Scientist: The target is the chemotaxis phosphatase CheX-like domain-containing protein from an unclassified Aquabacterium.

Target sequence: MGASQPIKPMYLIPKDTMASKLAPAWAFLSGEDRLFEEGASQPTRPGEREHAVVLPVHLHDGLPRRLMAVGLLIDDREATDVACFMFGLPQSEISADDVRDACMEACNVLGGCLVKSNDEAHTVEIGLPQELPLERFAELHRHAHVSVTFSSESDAGRRIVITVFDAIDQRILES

Starting minibinder: SLREEFLKHLKEYGVPENQREPMFLAMAEMSDDPEEVIRTIGKAKNFREAMKLLLKEKPFFYAVAYEHSQ

Folding the sequences together gives this model.
């Protein structure tokens, strides 16, 4: 079996602990238990109504193009349920803007729990979440290095996908 | 107390019980003037209005609240 790799500075929590951090974060956001499993990259699926949000993570190591991100791809029905829970309102009173806001905050919580925040995180700067059109999110998948992917899919096929992107071209995040 | 007043508003709005104390702690940690925040959310028409106010003023509010729920 291979030799151990050198210990490197870590800006994210260890990959083998990420799934165990995502589940309770999701339960906090939604009131529902979900199991997140590591797996292959999961880009957008044609015809699906999903929301894509990206949380930029800037690494201050002297390289101006050093950008990571945490991406959230979430089924519209799951996003709507989170919005209802988060705002304490029935679905009939939830607007598209409310769903967008809920996705942004969900990405903040899910992405934030993966980033080390202690140790005077002056070397890491978490940016504001940004909703992307699905085409732009698919482009991100094609051009960025995907470090790890976690997903949860309900019995009804509603998925929640969390992806850690490395080496992002910042131009993909521009409108 | 400020805590009791804040939690009362959250309860009246129907906020899930598991989020109430963490939200108070997040507000107290992040606010320059927690008394004014509590007064302002007490005037909000509904929870959505109150929450939008908190989120606009305090980016990452839910992330901080989650940390307090740990």
């Amino acid at each position: 079996m291979g030799a151990s790799q050198p210990i490197k500075p870590m800006y994210l929590i260890p990959k083998d602990t990420m799934a165990s951090k995502l589940a309770p974060a999701w339960a906090f956001l939604s009131g529902e238990d979900r199991l997140f499993e590591e797996g292959a990259s999961q880009p957008t699926r044609p015809g699906e109504r999903e929301h894509a949000v990206v949380l930029p993570v800037h690494l201050h190591d002297g390289l101006p193009r050093r950008l990571m991100a945490v991406g959230l791809l979430i089924d519209d029905r799951e996003a709507t349920d989170v919005a209802c829970f988060m705002f304490g309102l029935p679905q009939s009173e939830i607007s598209a803007d409310d769903v967008r806001d809920a996705c942004m905050e969900a990405c903040n919580v899910l992405g934030g729990c993966l980033v080390k925040s202690n140790d005077e995180a002056h070397t890491v700067e978490i940016g504001l979440p940004q909703e992307l059109p699905l085409e732009r999110f698919a482009e991100l998948h094609r051009h960025a290095h995907v470090s790890v992917t976690f997903s949860s899919e309900s019995d009804a096929g509603r998925r929640i996908v969390i992806t850690v992107f490395d080496a992002i071209d910042q131009r993909i995040l521009e409108s | 107390s400020l805590r009791e007043e804040f939690l009362k508003h959250l309860k009246e709005y129907g906020v899930p019980e598991n989020q109430r104390e963490p939200m108070f702690l997040a507000m107290a940690e992040m606010s320059d003037d927690p008394e004014e925040v509590i007064r302002t959310i007490g005037k909000a028409k509904n929870f959505r209005e109150a929450m939008k106010l908190l989120l606009k003023e305090k980016p990452f509010f839910y992330a901080v609240a989650y940390e307090h729920s740990q």

All structures and binding effects here are computed predictions, not measurements.

I only have budget for variants that improve binding. Does Q19K in the binder qualify?

Colleague: It doesn't; predicted binding is flat, so the start remains the parent. In helix 2, Q19 lies against target F28 and hydrogen-bonds to its backbone. Lysine loses that bond but touches both F28 and target F85, perhaps an even trade.

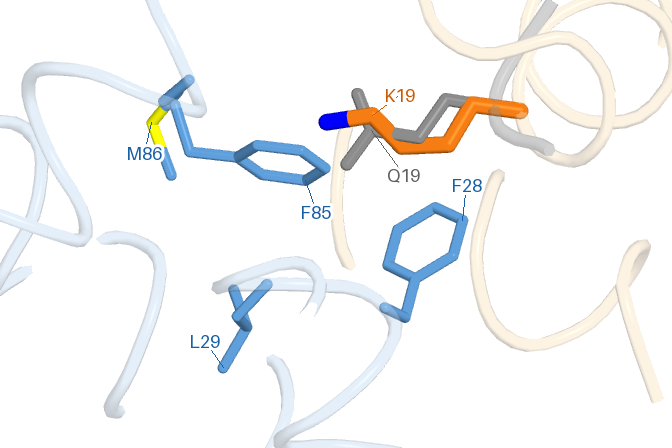
Q19K near target F28 and F85, with the old side chain gray, the new one orange and target residues blue. Only one of the repeated predictions is pictured each time, with dashes for its possible hydrogen bonds; a bond that most other predictions lack is treated as absent in the text.

Scientist: How does Y66R affect recognition of the target?

Colleague: Predicted recognition suffers greatly. Y66, in helix 5, nestles among target P24, A25, F28 and V109 and hydrogen-bonds to the A25 backbone. With arginine, no reliable bound arrangement emerges. A flexible, charged side chain probably suits this nonpolar patch poorly.

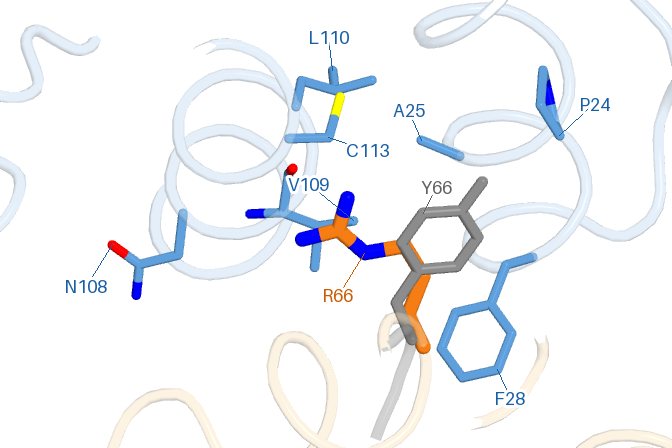
Y66R overlaid on the parent's pose, near target P24, A25, F28 and V109.

Scientist: Would ordering F60Y give me a better binder?

Colleague: No, an equivalent one is expected. The loop residue F60 rests against target N108, I126 and L128. Tyrosine keeps the L128 contact and exchanges the others for hydrogen bonds to the target backbone at I126 and G127, apparently without net benefit.

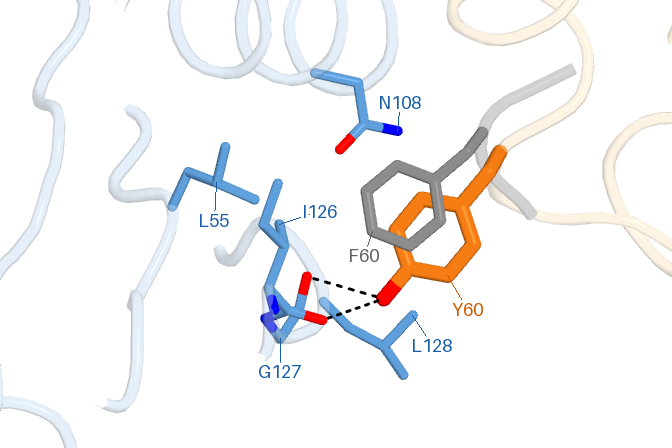
F60Y beside target N108, I126, G127 and L128.

Scientist: After P22F, how well does this binder bind?

Colleague: Less well, by prediction. Neither residue at this helix 2 position makes lasting contact with the target, so the contacts don't explain the drop.

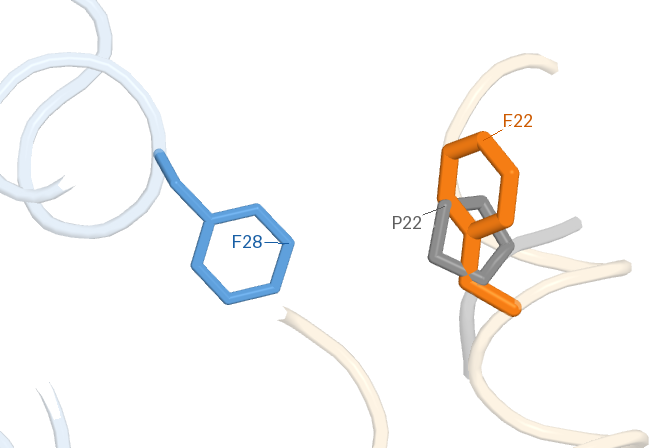
P22F shown with target F28.

Scientist: Does F60N earn a place in my budget?

Colleague: It doesn't; computed binding is about level. Asparagine gives up the ring's packing and only grazes target E105 and N108, which suggests the ring contributes little overall.

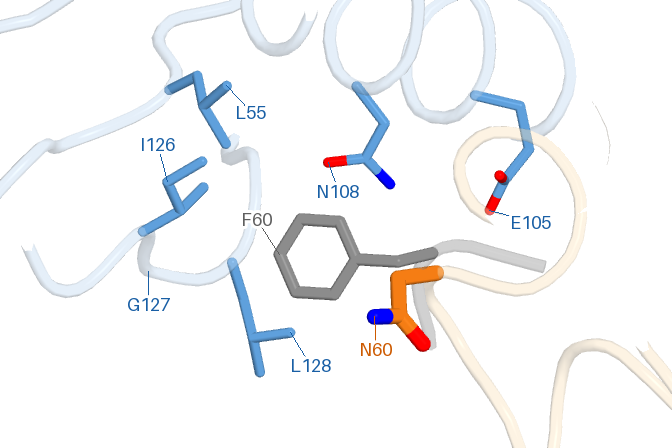
F60N near target E105, N108 and L128.

Scientist: Could you help me understand what Q19M does to recognition?

Colleague: Modelled recognition looks essentially the same. Like lysine, methionine touches target F28 and F85 without bonding to the F28 backbone, so that hydrogen bond seems replaceable.

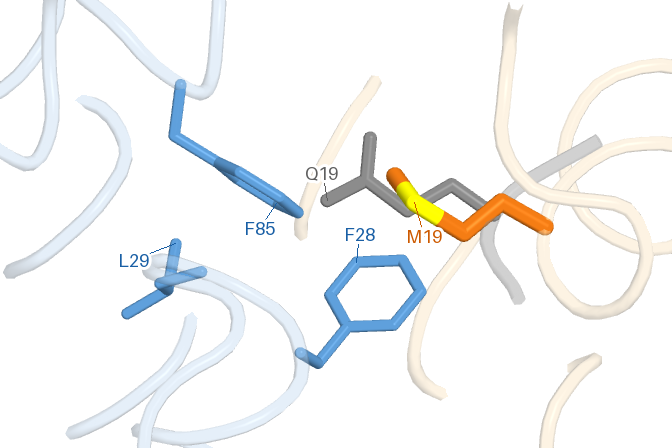
Q19M beside target F28, L29 and F85.

Scientist: Would A65M/Y66R be a better binder to order?

Colleague: No, it is predicted to be far worse. In the parent's helix 5, A65 just brushes target F28, while Y66 fills the adjoining patch. The variant cannot be placed with confidence. Y66R already does this alone, so methionine's effect is unclear.

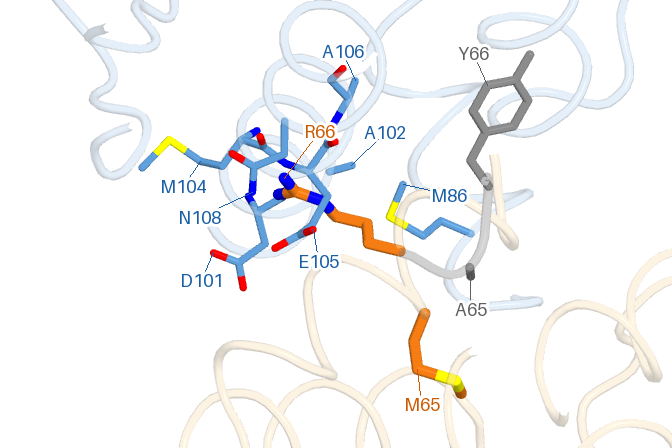
A65M/Y66R overlaid on the parent's pose, with target M86, E105 and N108.

Scientist: How well does it bind after Y62L?

Colleague: Better, the prediction says, and this becomes the parent. Y62 in helix 5 contacts target F28, M86 and E105 and hydrogen-bonds to the M86 backbone. Leucine keeps just the packing against M86 and E105. A smaller hydrophobic side chain may fit well enough to outweigh the lost bond.

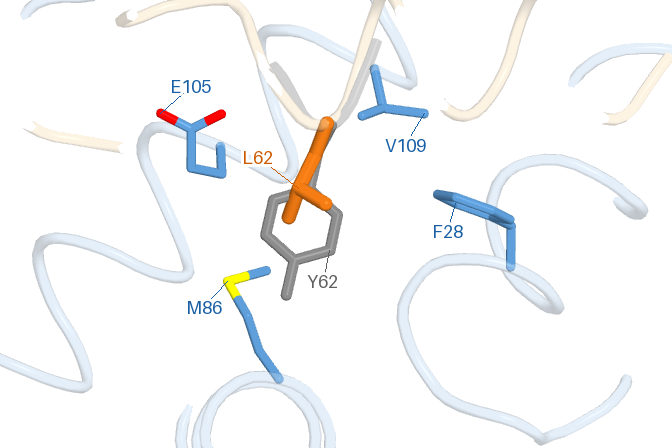
Y62L among target F28, M86, E105 and V109.

Scientist: If I pay only for improvements, does L55Y qualify?

Colleague: It doesn't; predicted binding falls sharply. L55 in helix 4 leans on target E105, and tyrosine reaches target F87 as well. Added contact need not mean better fit: the ring may crowd a space that suits leucine.

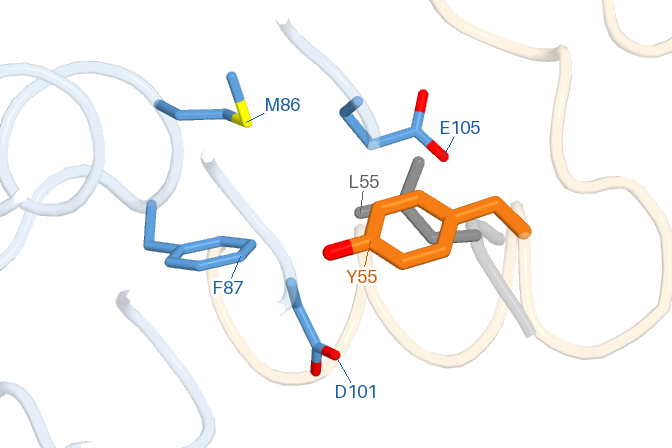
L55Y beside target F87 and E105.

Scientist: What happens to recognition with M51V/Y66T?

Colleague: It suffers badly in the prediction. The parent's M51, in helix 4, meets target F87, and Y66 covers the patch around target A25. The variant has no dependable placement. Both replacements are shorter and branch near the backbone, which could cost reach and helix stability, but their effects can't be separated.

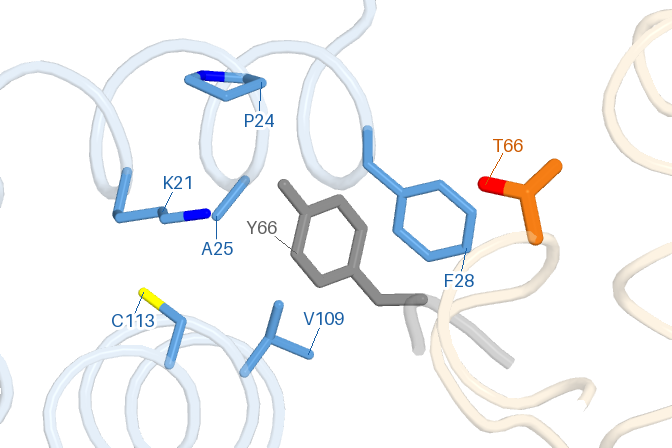
Y66T from M51V/Y66T, overlaid on the parent's pose near target P24, A25, F28 and V109.

Scientist: Would ordering K52Q/Y66Q improve on what I have?

Colleague: No, expect a much worse binder. K52 in helix 4 forms salt bridges with target D98 and D101. Glutamine removes the charge there and the aromatic ring at binder position 66, and the binding geometry becomes uncertain. Either loss could contribute.

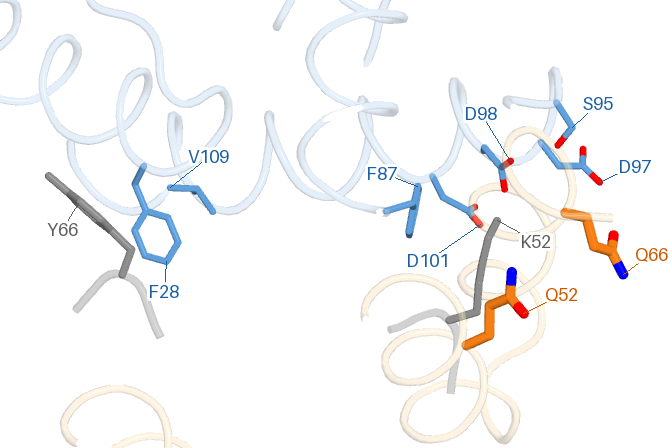
K52Q/Y66Q overlaid on the parent's pose, with target F28, D98, D101 and V109.

Scientist: And after Y66E, how well does it bind?

Colleague: Far less well, as modelled, again with no trustworthy bound structure. In tyrosine's place, glutamate would bring a negative charge against target P24, F28 and V109, which is probably costly to bury.

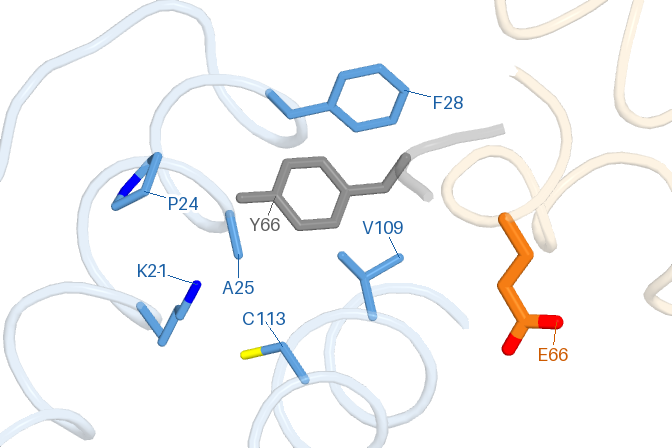
Y66E overlaid on the parent's pose, near target P24, A25, F28 and V109.

Scientist: Does R48F qualify for the budget?

Colleague: It doesn't; computed binding goes down. R48 in helix 4 lies along target F87 and L89 and forms a salt bridge with target D98. Phenylalanine touches target M86 and F87 but cannot pair with the acid, a plausible cause. Binder P59 also loses its backbone hydrogen bond to target N108.

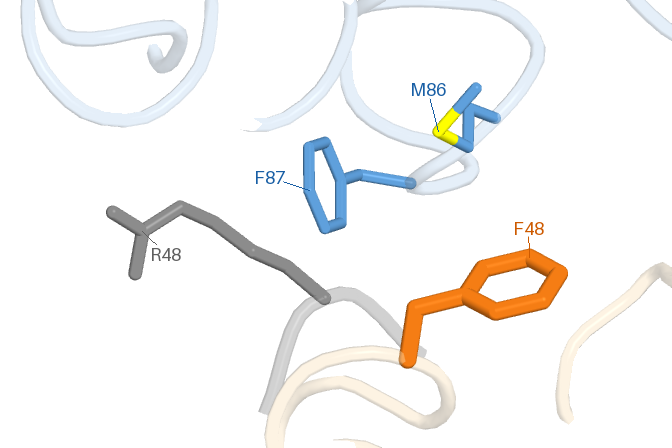
R48F near target M86 and F87, with the parent overlaid on the new pose.

Scientist: I wonder how K58F/F60G affects recognition.

Colleague: Predicted recognition improves greatly, making this the parent. In the binder's loop, neither K58 nor F58 holds a target contact. G60 gives up the ring's packing, but its backbone hydrogen-bonds to target E105, as do those of binder F61 and L62, while P59 loses its bond to target N108. Glycine may let the start of helix 5 turn its free backbone NH groups toward the acid. This round isolates neither change, so the credit belongs to the pair.

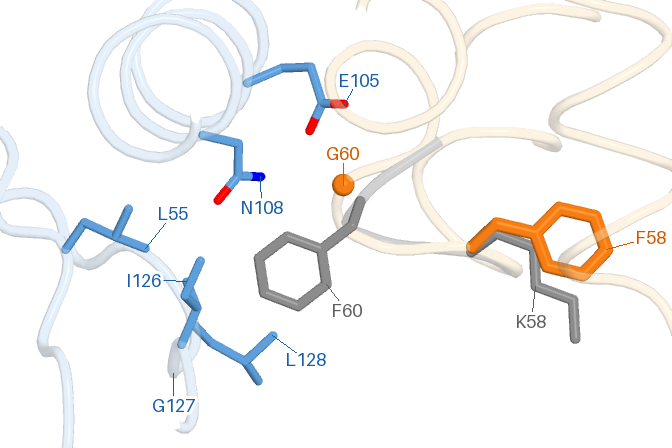
K58F/F60G with target E105, N108 and L128.

Scientist: Would ordering L62W/S69M get me a better binder?

Colleague: No, a far worse one is predicted. Both helix 5 positions keep their target partners: F28, M86 and E105 for residue 62, and F28 for residue 69. Binder E67 gains a salt bridge to target K116, but binder P16 leaves target F85 and Q19 loses its bond to target F28. The added bulk may shift the binder, though either change could be responsible.

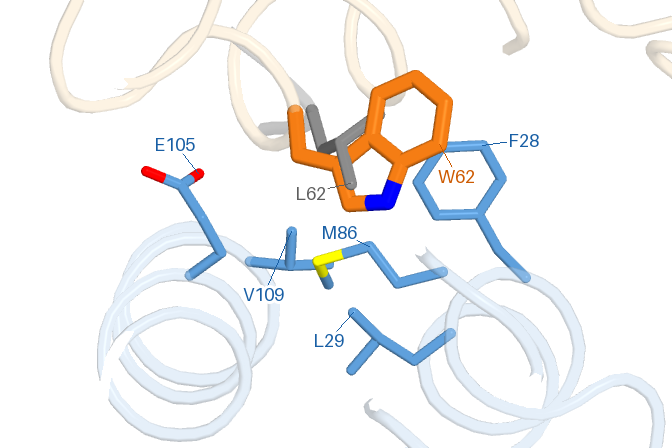
L62W from L62W/S69M, among target F28, M86 and E105.

Scientist: How well does it bind with K52Y?

Colleague: Less well, by prediction. In this parent, K52 forms salt bridges with target D97, D98 and D101. Tyrosine hydrogen-bonds to the last two, but a neutral hydroxyl probably serves this acidic cluster less well than a positive charge. The bond from binder G60 to target E105 also disappears.

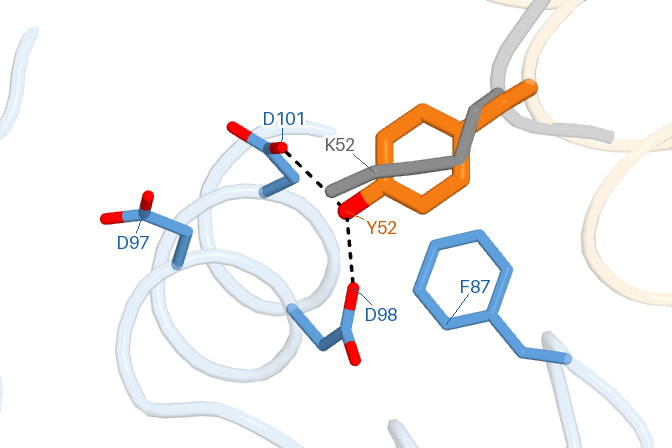
K52Y beside target F87, D97, D98 and D101.

Scientist: Does F47L qualify as an improvement worth buying?

Colleague: It qualifies; predicted binding goes up, and it becomes the parent. Both side chains contact target F87 from helix 4, and binder K52 gains packing against target D98. The smaller leucine may let the helix settle more comfortably, although the contacts say little.

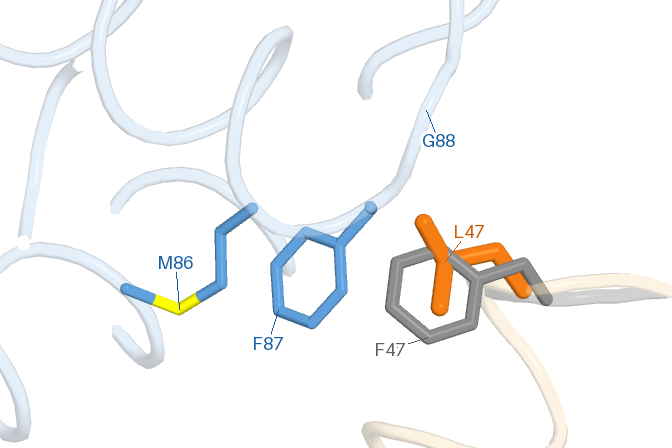
F47L near target M86, F87 and G88.

Scientist: What is the effect of M51Y/A63N on recognition?

Colleague: Modelled recognition suffers severely. Y51 touches target M86 as well as F87, and N63 in helix 5 keeps alanine's target partners, N108 and V109. Binder R48 gains a bond to the target E93 backbone, but backbone bonds from R48 to target F87 and from binder F61 to target E105 are lost. Either larger residue might be wedging the surfaces apart.

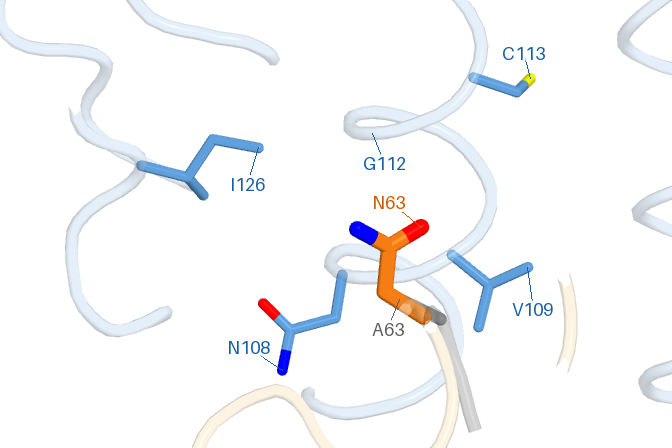
A63N from M51Y/A63N, beside target N108 and V109.

Scientist: Which design is best overall?

Colleague: The one carrying F47L/K58F/F60G/Y62L, which is predicted to bind far better than the start.

Its sequence: SLREEFLKHLKEYGVPENQREPMFLAMAEMSDDPEEVIRTIGKAKNLREAMKLLLKEFPGFLAVAYEHSQ

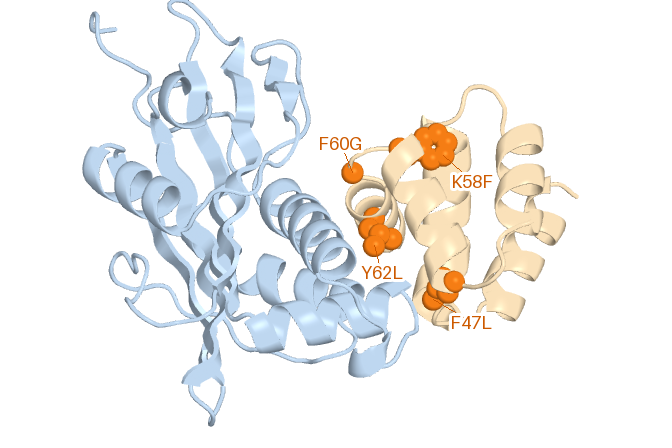
The final complex, with the target pale blue, the binder pale orange and side chains that differ from the start as orange spheres.

Scientist: What does this target want from a binder?

Colleague: The predictions favor tyrosine at binder position 66, against target P24, A25, F28 and V109. They favor positive side chains at 48 and 52, facing the acids around target D98, and moderately sized hydrophobic ones, L47, M51, L55 and L62, around target M86 and F87. They also favor the F58/G60 loop, with which the backbone at the start of helix 5 bonds to target E105. Binder position 19 tolerates lysine or methionine.

They argue against putting a charge at 66, replacing the charges at 48 or 52 with aromatic rings, and introducing F22 or Y55. Enlarging 51 with 63, or 62 with 69, is also disfavored, though that evidence comes only from paired changes.